# Nanobody substitutions against a DUF1844 domain-containing protein

The nanobody covered a surface formed by two helical stretches and a loop on a DUF1844 domain-containing protein from the PVC group of bacteria. The helices offered mostly nonpolar side chains, along with threonines and a glutamate, while the loop mixed prolines with polar residues. All structures and outcomes here came from computation and remain unverified by experiment.

Target sequence: MPEASFSFFVTTLAMQATIALGDVPEPQTNKSQENLPQAKFIVDTLGMLQEKTKGNLTQEEAALIEGVLYELRMSYVQKTGGKK

Starting nanobody: QVQLVESGGGLVQAGGSLRLSCAASGYTSGIFAMGWYRQAPGKERELVAGIYLIVGYTYYADSVKGRFTISRDNAKNTVYLQMNSLKPEDTAVYYCAAKMTLTGRFTYWGQGTQVTVSS

A model of the two together, with the target as the first chain:
């Protein structure tokens, strides 16, 4: 069991968002399905965490949450914005 | 800046087992996920299994679920594919792959290792 850390928690949430975006299969069903409202909620949660922790992260931690947020937001926009 | 080297391929009879290894070197701390793809003659390269390294999340193609297991050894920067109950249909070149992003494509590839399953 890994120790609790900011990086593990952020990556766990980011993984859940990735599943909700349909970018990897869900482990129980082995199927990829989009749940965009859930993806948005998790992405917004990560954004809130980034804001609340600003100034209190190591360089590595800040780079991690910044990087995953950028990717998740880009994926979300691609799946919602490109349809209209 | 990442190099991937596969090993463990070979010839095996149907019903047998093989274990593939993929050692990563270079900027391994930047790797989000590693996985295995395979390509049989005349077919497109297909996903076999993947693992996200920090959280240990694994996923599998339907055709191998229950027979193949992906795992990793953090100390060796190595991922493994344990292949059990092999069928002639599993015959392919198996490629190790790595991706440096959470949601993006696999961008680093090994040279591949041949797995041949005979009846």
């Amino acid at each position: 069991m890994p120790e609790a850390s900011f990086s593990f928690f952020v990556t766990t949430l980011a993984m859940q968002a990735t599943i909700a975006l349909g970018d990897v299969p869900e482990p129980q069903t082995n199927k990829s399905q989009e749940n965009l409202p859930q993806a948005k909620f998790i992405v917004d949660t990560l954004g809130m965490l980034q804001e609340k922790t600003k100034g209190n992260l190591t360089q590595e931690e800040a780079a991690l949450i910044e990087g995953v947020l950028y990717e998740l937001r880009m994926s979300y926009v691609q799946k919602t914005g490109g349809k209209k | 800046q990442v190099q991937l080297v596969e090993s463990g391929g070979g010839l095996v009879q149907a019903g047998g087992s093989l274990r593939l290894s993929c050692a990563a070197s270079g900027y391994t701390s930047g790797i989000f996920a590693m996985g295995w793809y395979r390509q049989a003659p005349g077919k497109e390269r297909e996903l076999v299994a993947g693992i996200y390294l920090i959280v240990g999340y694994t996923y599998y193609a339907d055709s191998v679920k229950g027979r193949f297991t992906i795992s990793r050894d953090n100390a060796k920067n190595t991922v493994y594919l344990q292949m059990n109950s092999l069928k002639p249909e599993d015959t392919a070149v198996y490629y190790c792959a790595a991706k440096m992003t959470l949601t993006g494509r696999f961008t680093y590839w090994g040279q591949g290792t041949q797995v041949t399953v005979s009846s």

Residues are numbered sequentially along each chain, not by an antibody scheme. At the start, the binder's CDR2 lay across target F8, T11, M15 and the loop around P25, while CDR3 met target E71 and its neighbors. Each candidate carried substitutions made in the running best, initially the starting nanobody, and was compared with it.

## Y52->G and Y59->K

With Y52->G and Y59->K in CDR2, the candidate was predicted to bind far worse. Binder Y52 had rested against target M15 and V24, and binder Y59 against target P25. No reliable placement emerged. Losing both rings probably removed nonpolar cover, though their separate effects were unknown.

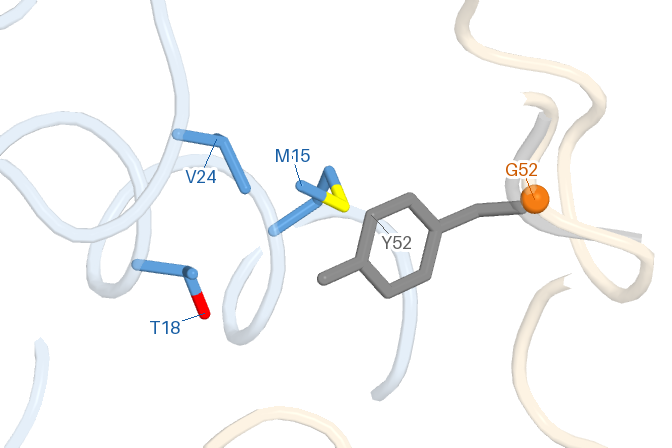
Y52->G laid onto the earlier pose near target M15, T18 and V24, with the old side chain gray, the new one orange and target residues blue. Here and below, any dashes link polar atoms that lie close in one sampled model; a bond that most other predictions lack is treated as absent in the text.

## Y57->L

Y57->L, also in CDR2, ranked far lower. The tyrosine had spanned target M15, I19, V24 and P27 and hydrogen-bonded to the backbone of target P25. The variant's position was uncertain, perhaps because leucine is shorter and cannot form that bond.

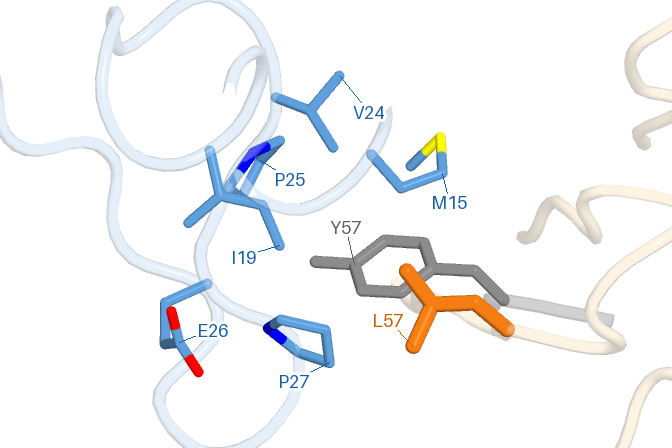
Y57->L with target M15, I19, V24, P25 and P27.

## F32->R, Y59->D and T101->D

Combining F32->R, Y59->D and T101->D was computed to be highly unfavorable. In the binder, CDR1's F32 had touched target L64 and V68, Y59 target P25, and CDR3's T101 target E71. The complex could not be modelled reliably. Charges beside nonpolar residues, or an aspartate beside the target's glutamate, could each have hurt.

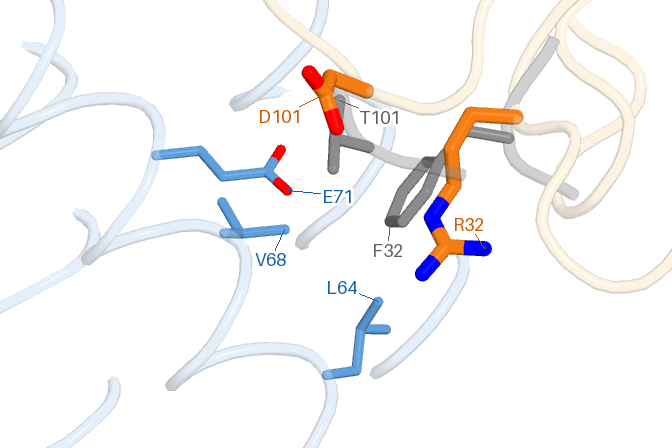
F32->R and T101->D with target L64, V68 and E71.

## Y52->E and T103->Y

The candidate with Y52->E and T103->Y was expected to be a weaker binder. Binder E52 touched target T11 instead of M15 and V24. In CDR3, Y103 reached target T18, D23, L72 and S75, hydrogen-bonding to D23. It kept its backbone bond to target E71 but lacked the threonine's side-chain bond.

Elsewhere, binder F32, V55 and L102 gained contacts, while Y57 lost target I19, Y59 lost target P25, and Y60 lost its backbone bond to target N30. A looser hold on the loop may have outweighed the gains.

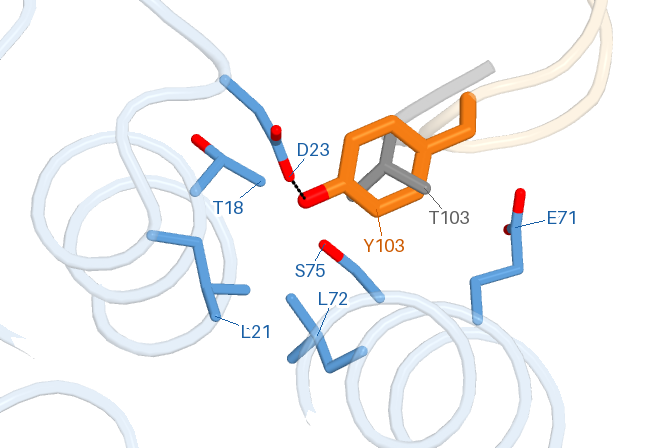
T103->Y with target T18, D23, E71, L72 and S75.

## Y57->F

Y57->F was predicted to bind much worse, and its docking was unresolved. Phenylalanine kept the ring that had covered target M15, I19, V24 and P27, removing only the hydroxyl. This pointed to the hydrogen bond with target P25's backbone as an important anchor.

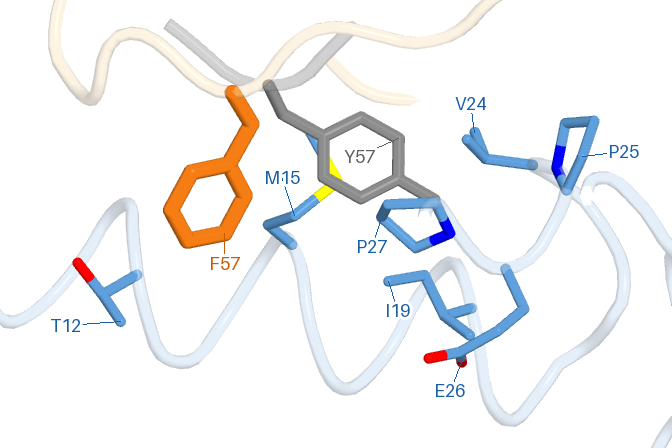
Y57->F with target M15, I19, V24, P25 and P27.

## I54->E, L102->I and G104->L

Together, I54->E, L102->I and G104->L ranked far lower. Binder I54 in CDR2 had contacted target T11. In CDR3, L102 had sat against target A14, V68 and L72, its backbone bonded to target E71, which G104 only grazed. No dependable pose remained. Extra branching or bulk might have distorted CDR3, but no substitution was isolated.

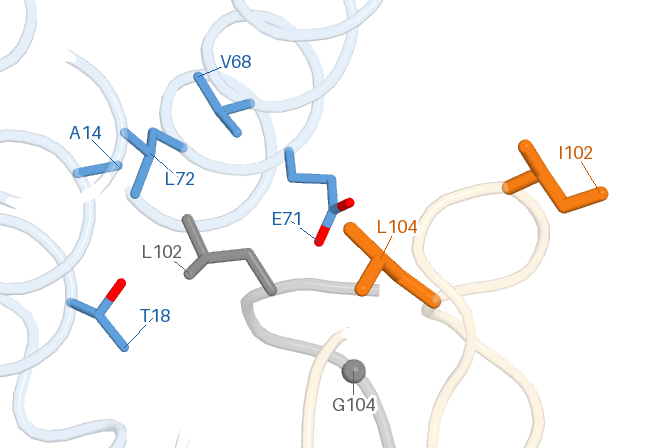
L102->I and G104->L laid onto the earlier pose near target A14, V68, E71 and L72.

## V55->T

The CDR2 substitution V55->T was computed to be strongly unfavorable. Valine had nestled against target F8 and T11, whereas the variant found no settled position. Threonine has nearly the same shape but swaps a methyl for a hydroxyl, suggesting that this spot needed nonpolar contact.

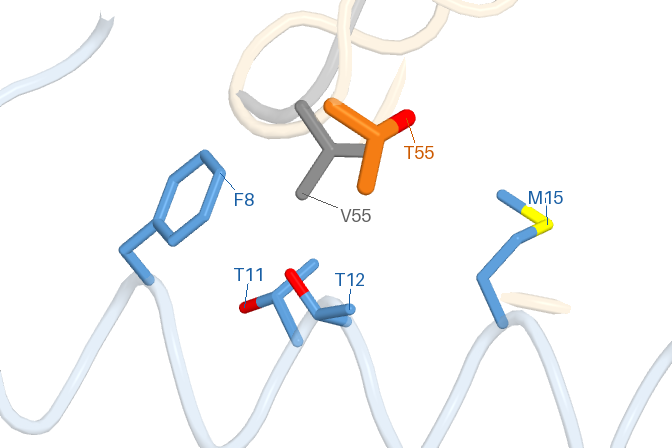
V55->T with target F8, T11, T12 and M15.

## L102->F

L102->F was predicted to bind better and became the running best. Leucine had contacted target A14, V68 and L72, while phenylalanine lay against target T11, A14 and M15. The backbone hydrogen bond to target E71 persisted. The larger, flat ring probably covered the first helix more fully without disturbing that bond.

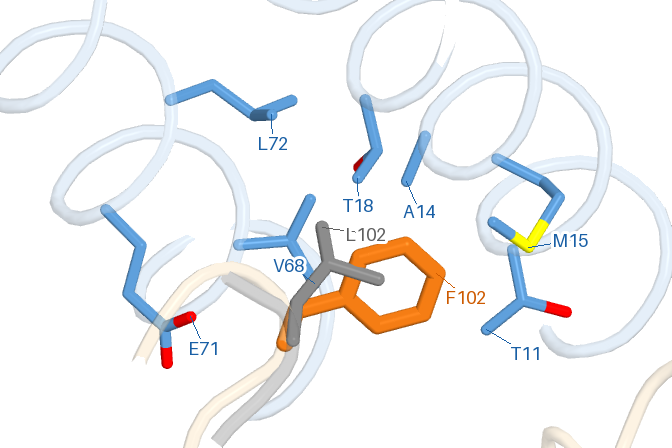
L102->F with target T11, A14, M15, V68, E71 and L72.

## I54->R, Y57->I and T101->I

A much weaker binder was expected from I54->R, Y57->I and T101->I, so the L102->F design stayed in place. Binder I54 had touched target F8 and T11, and binder T101 target E71. The new interface was undefined. Removing binder Y57's ring and hydroxyl could have sufficed, leaving the other substitutions hard to judge.

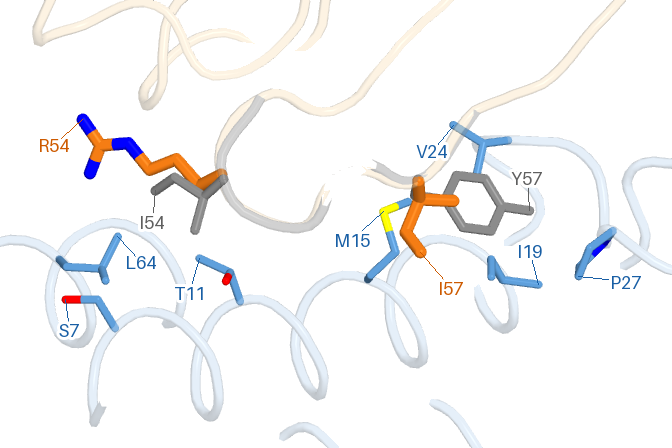
Y57->I and I54->R laid onto the earlier pose near target S7, T11, M15, I19, V24 and P27.

## Y57->R

On its own, Y57->R ranked far lower and yielded no trustworthy complex. Arginine can donate hydrogen bonds, but its flexible, charged side chain presumably could not reproduce tyrosine's fit among target M15, I19, V24 and P27.

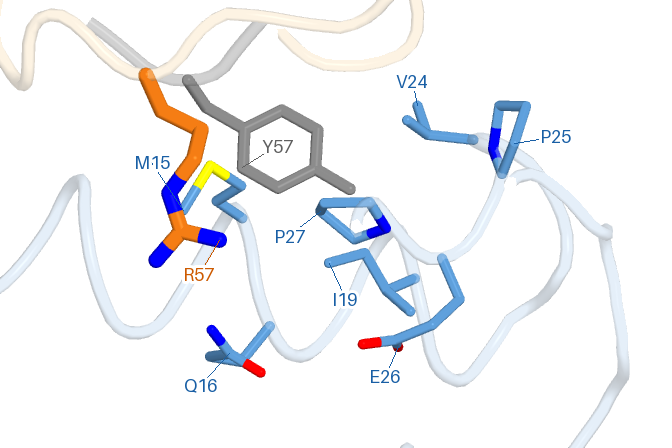
Y57->R with target M15, I19, V24, P25 and P27.

## V55->A

Shortening the side chain with V55->A was predicted to make binding far worse. In the running best, valine had contacted target F8, T11 and M15. The variant could not be placed with certainty. Taken with the threonine result, this suggested that both size and nonpolar character mattered.

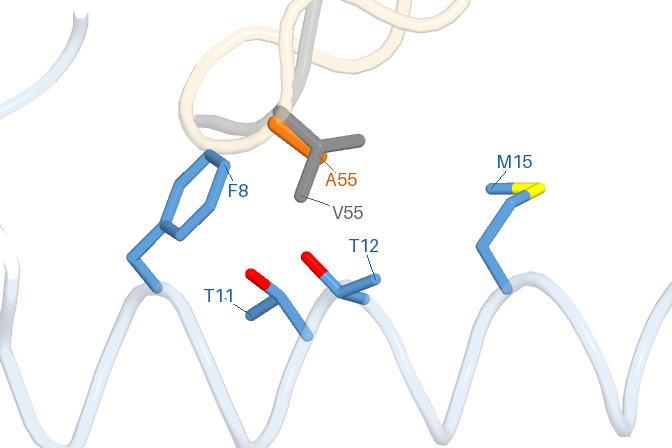
V55->A with target F8, T11, T12 and M15.

## F32->I, Y57->D and T103->W

The set F32->I, Y57->D and T103->W was computed to be very unfavorable, with no clear binding mode. Binder F32 had touched target L64, and binder T103's backbone had bonded to target E71. Replacing binder Y57 with a short, charged residue in a nonpolar patch was a plausible cause, though it was not tested alone.

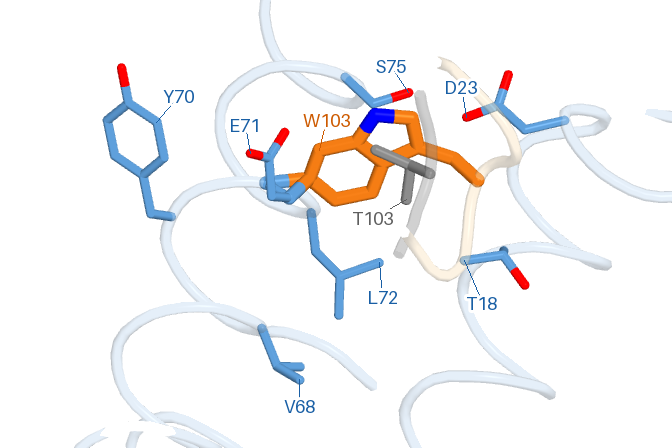
T103->W with target T18, D23, E71, L72 and S75.

## Y52->F, T101->W and T103->P

Y52->F, T101->W and T103->P produced a candidate that ranked far lower. Binder Y52 had covered target M15 and V24, while binder T101 and T103 met target E71. The geometry became uncertain. Proline lacks a backbone NH and may have broken the bond to target E71, although tryptophan's bulk or the missing tyrosine hydroxyl could also have contributed.

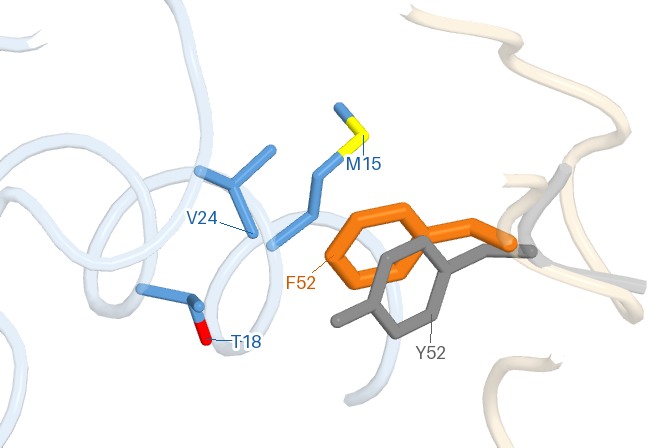
Y52->F with target M15, T18 and V24.

## I54->Y and Y57->Q

Binding was predicted to be much worse with I54->Y and Y57->Q, and no convincing arrangement was found. Tyrosine added bulk where binder I54 had met target F8 and T11. Glutamine offered hydrogen bonding at binder position 57, but probably lacked the reach and flat surface to bridge the target's helix and loop.

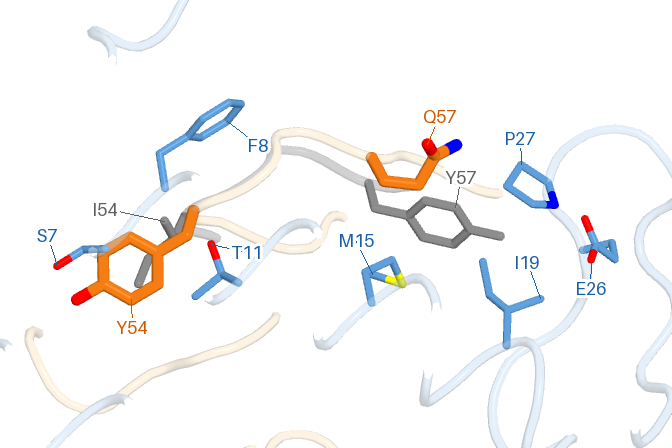
Y57->Q and I54->Y with target F8, T11, M15, I19 and P27.

## L53->V, I54->L and V55->Y

The adjacent CDR2 substitutions L53->V, I54->L and V55->Y were expected to give a far weaker binder. Binder L53 had made no consistent target contact, whereas I54 and V55 had lain against target F8 and T11. The variant's orientation was unreliable. Tyrosine may have overfilled valine's space, or the combination may have reshaped CDR2.

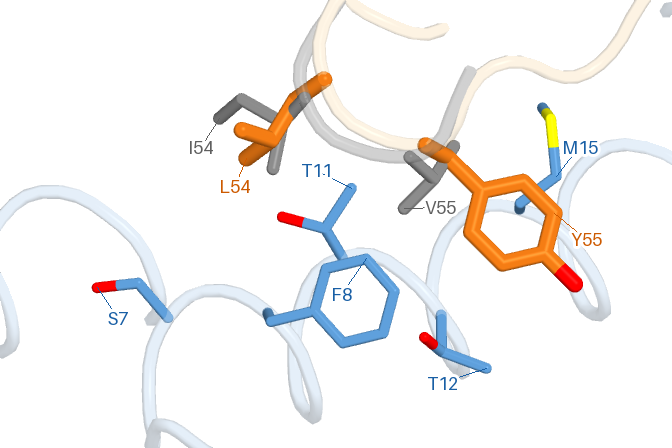
V55->Y and I54->L with target F8, T11, T12 and M15.

## I54->E and T103->I

I54->E with T103->I ranked higher, and both were carried forward. Binder E54 kept the contacts with target F8 and T11 and added a hydrogen bond to target S7. Binder I103 retained the backbone bond to target E71 while settling against target D23, E71 and L72. Either gain could have helped. Since I54->E had also appeared in a much lower-ranked candidate, its accompanying residues seemed to matter.

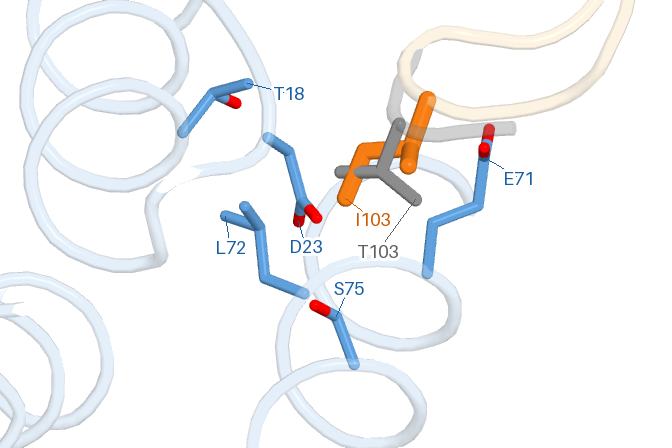
T103->I with target T18, D23, E71, L72 and S75.

## F32->H, Y59->T and I103->T

The candidate carrying F32->H, Y59->T and the reversion I103->T was predicted to bind better and became the running best. Binder H32 only brushed target L64, and T59 kept target P25 but lost V24. Binder T103 touched target T18, D23 and S75 and bonded to target E71 through both backbone and side chain.

Elsewhere, binder Y52 gained contact with target V24 and F102 with target E71, while E54 lost target F8 and its bond to target S7. The threonine's hydrogen bond may have helped, but these mixed changes did not single out a cause.

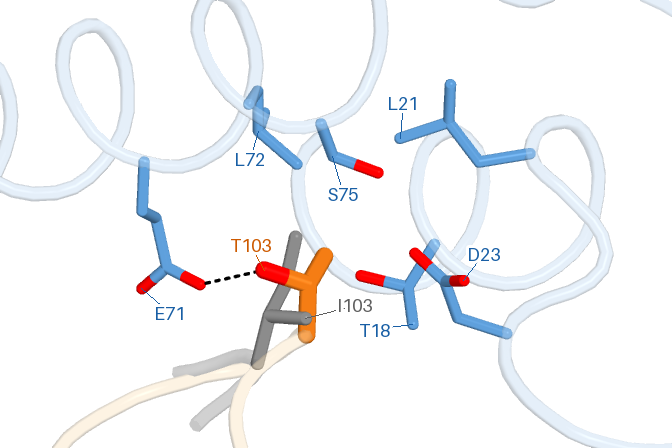
I103->T with target T18, D23, E71, L72 and S75.

## Y52->H, Y57->Q and F102->W

Y52->H, Y57->Q and F102->W were jointly computed to be highly unfavorable, leaving the pose in doubt. All the original rings had contacted target M15, and binder F102 had also reached target T11, A14, V68 and E71. Tryptophan might have been too large, but losing binder Y57 was explanation enough.

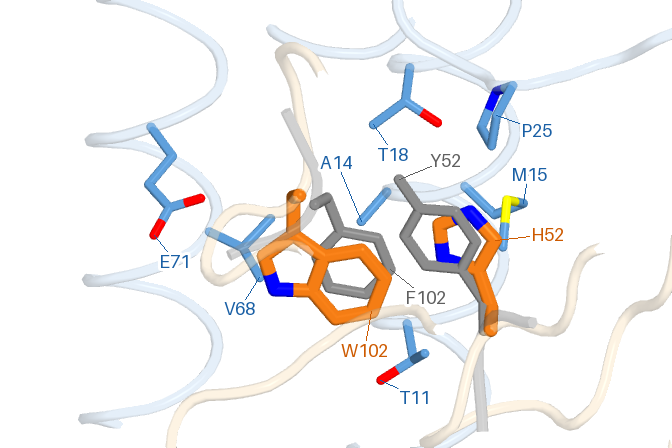
F102->W and Y52->H with target T11, A14, M15, V68 and E71.

## T59->I, T101->V and T103->V

With T59->I, T101->V and T103->V, the candidate ranked far lower and had no well-defined interface. Binder T59 had touched target P25, and T101 target E71. Valine removed binder T103's side-chain bond to target E71, yet isoleucine had been tolerated there, so the earlier contacts did not fully explain the result.

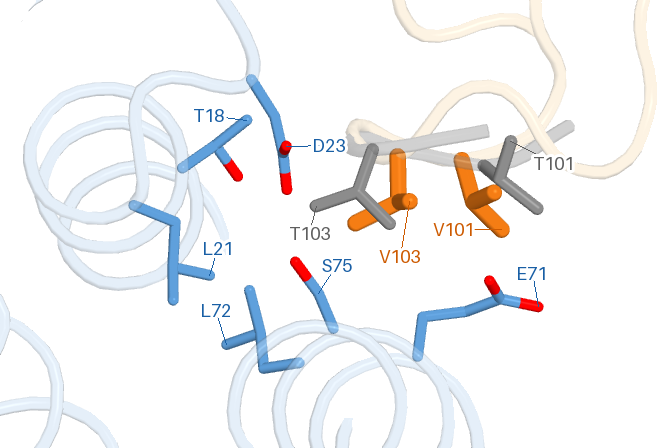
T103->V and T101->V with target T18, D23, E71, L72 and S75.

## The resulting design

The best design overall carried F32->H, I54->E, Y59->T and L102->F. It ranked far higher than the starting nanobody and had a confidently modelled interface.

Final nanobody: QVQLVESGGGLVQAGGSLRLSCAASGYTSGIHAMGWYRQAPGKERELVAGIYLEVGYTTYADSVKGRFTISRDNAKNTVYLQMNSLKPEDTAVYYCAAKMTFTGRFTYWGQGTQVTVSS

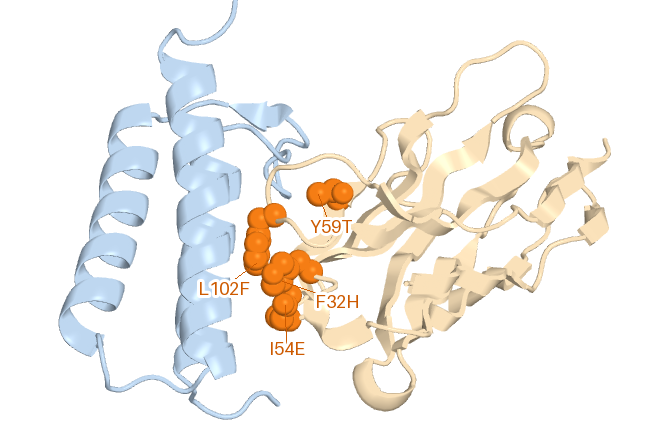
The whole final complex, with the target pale blue, the binder pale orange and side chains that differ from the start as orange spheres.

## What the target wants from a binder

The predictions favored nonpolar cover around target M15, held in place by hydrogen bonds to the target's loop and E71. Single substitutions gave the clearest evidence. Binder position 57 needed tyrosine, apparently for both its ring and its bond to target P25's backbone. Position 55 favored a compact, branched, nonpolar valine against target T11 and M15. Position 102 favored phenylalanine over leucine, covering target T11, A14 and M15.

Other preferences rested on combined substitutions. Every candidate that replaced binder Y52 or T101 ranked lower. Binder position 103 accepted threonine or isoleucine, both with a backbone bond to target E71. Binder H32, E54 and T59 were compatible with improved predicted binding, but none earned individual credit. In the framework, the unaltered Y60 and D62 bonded to target N30, and K65 to the backbone of target P27.

The predictions argued most clearly against replacing binder Y57, even with phenylalanine, and against making binder V55 smaller or more polar. They also suggested caution with CDR3 changes that could disrupt its backbone bonds to target E71.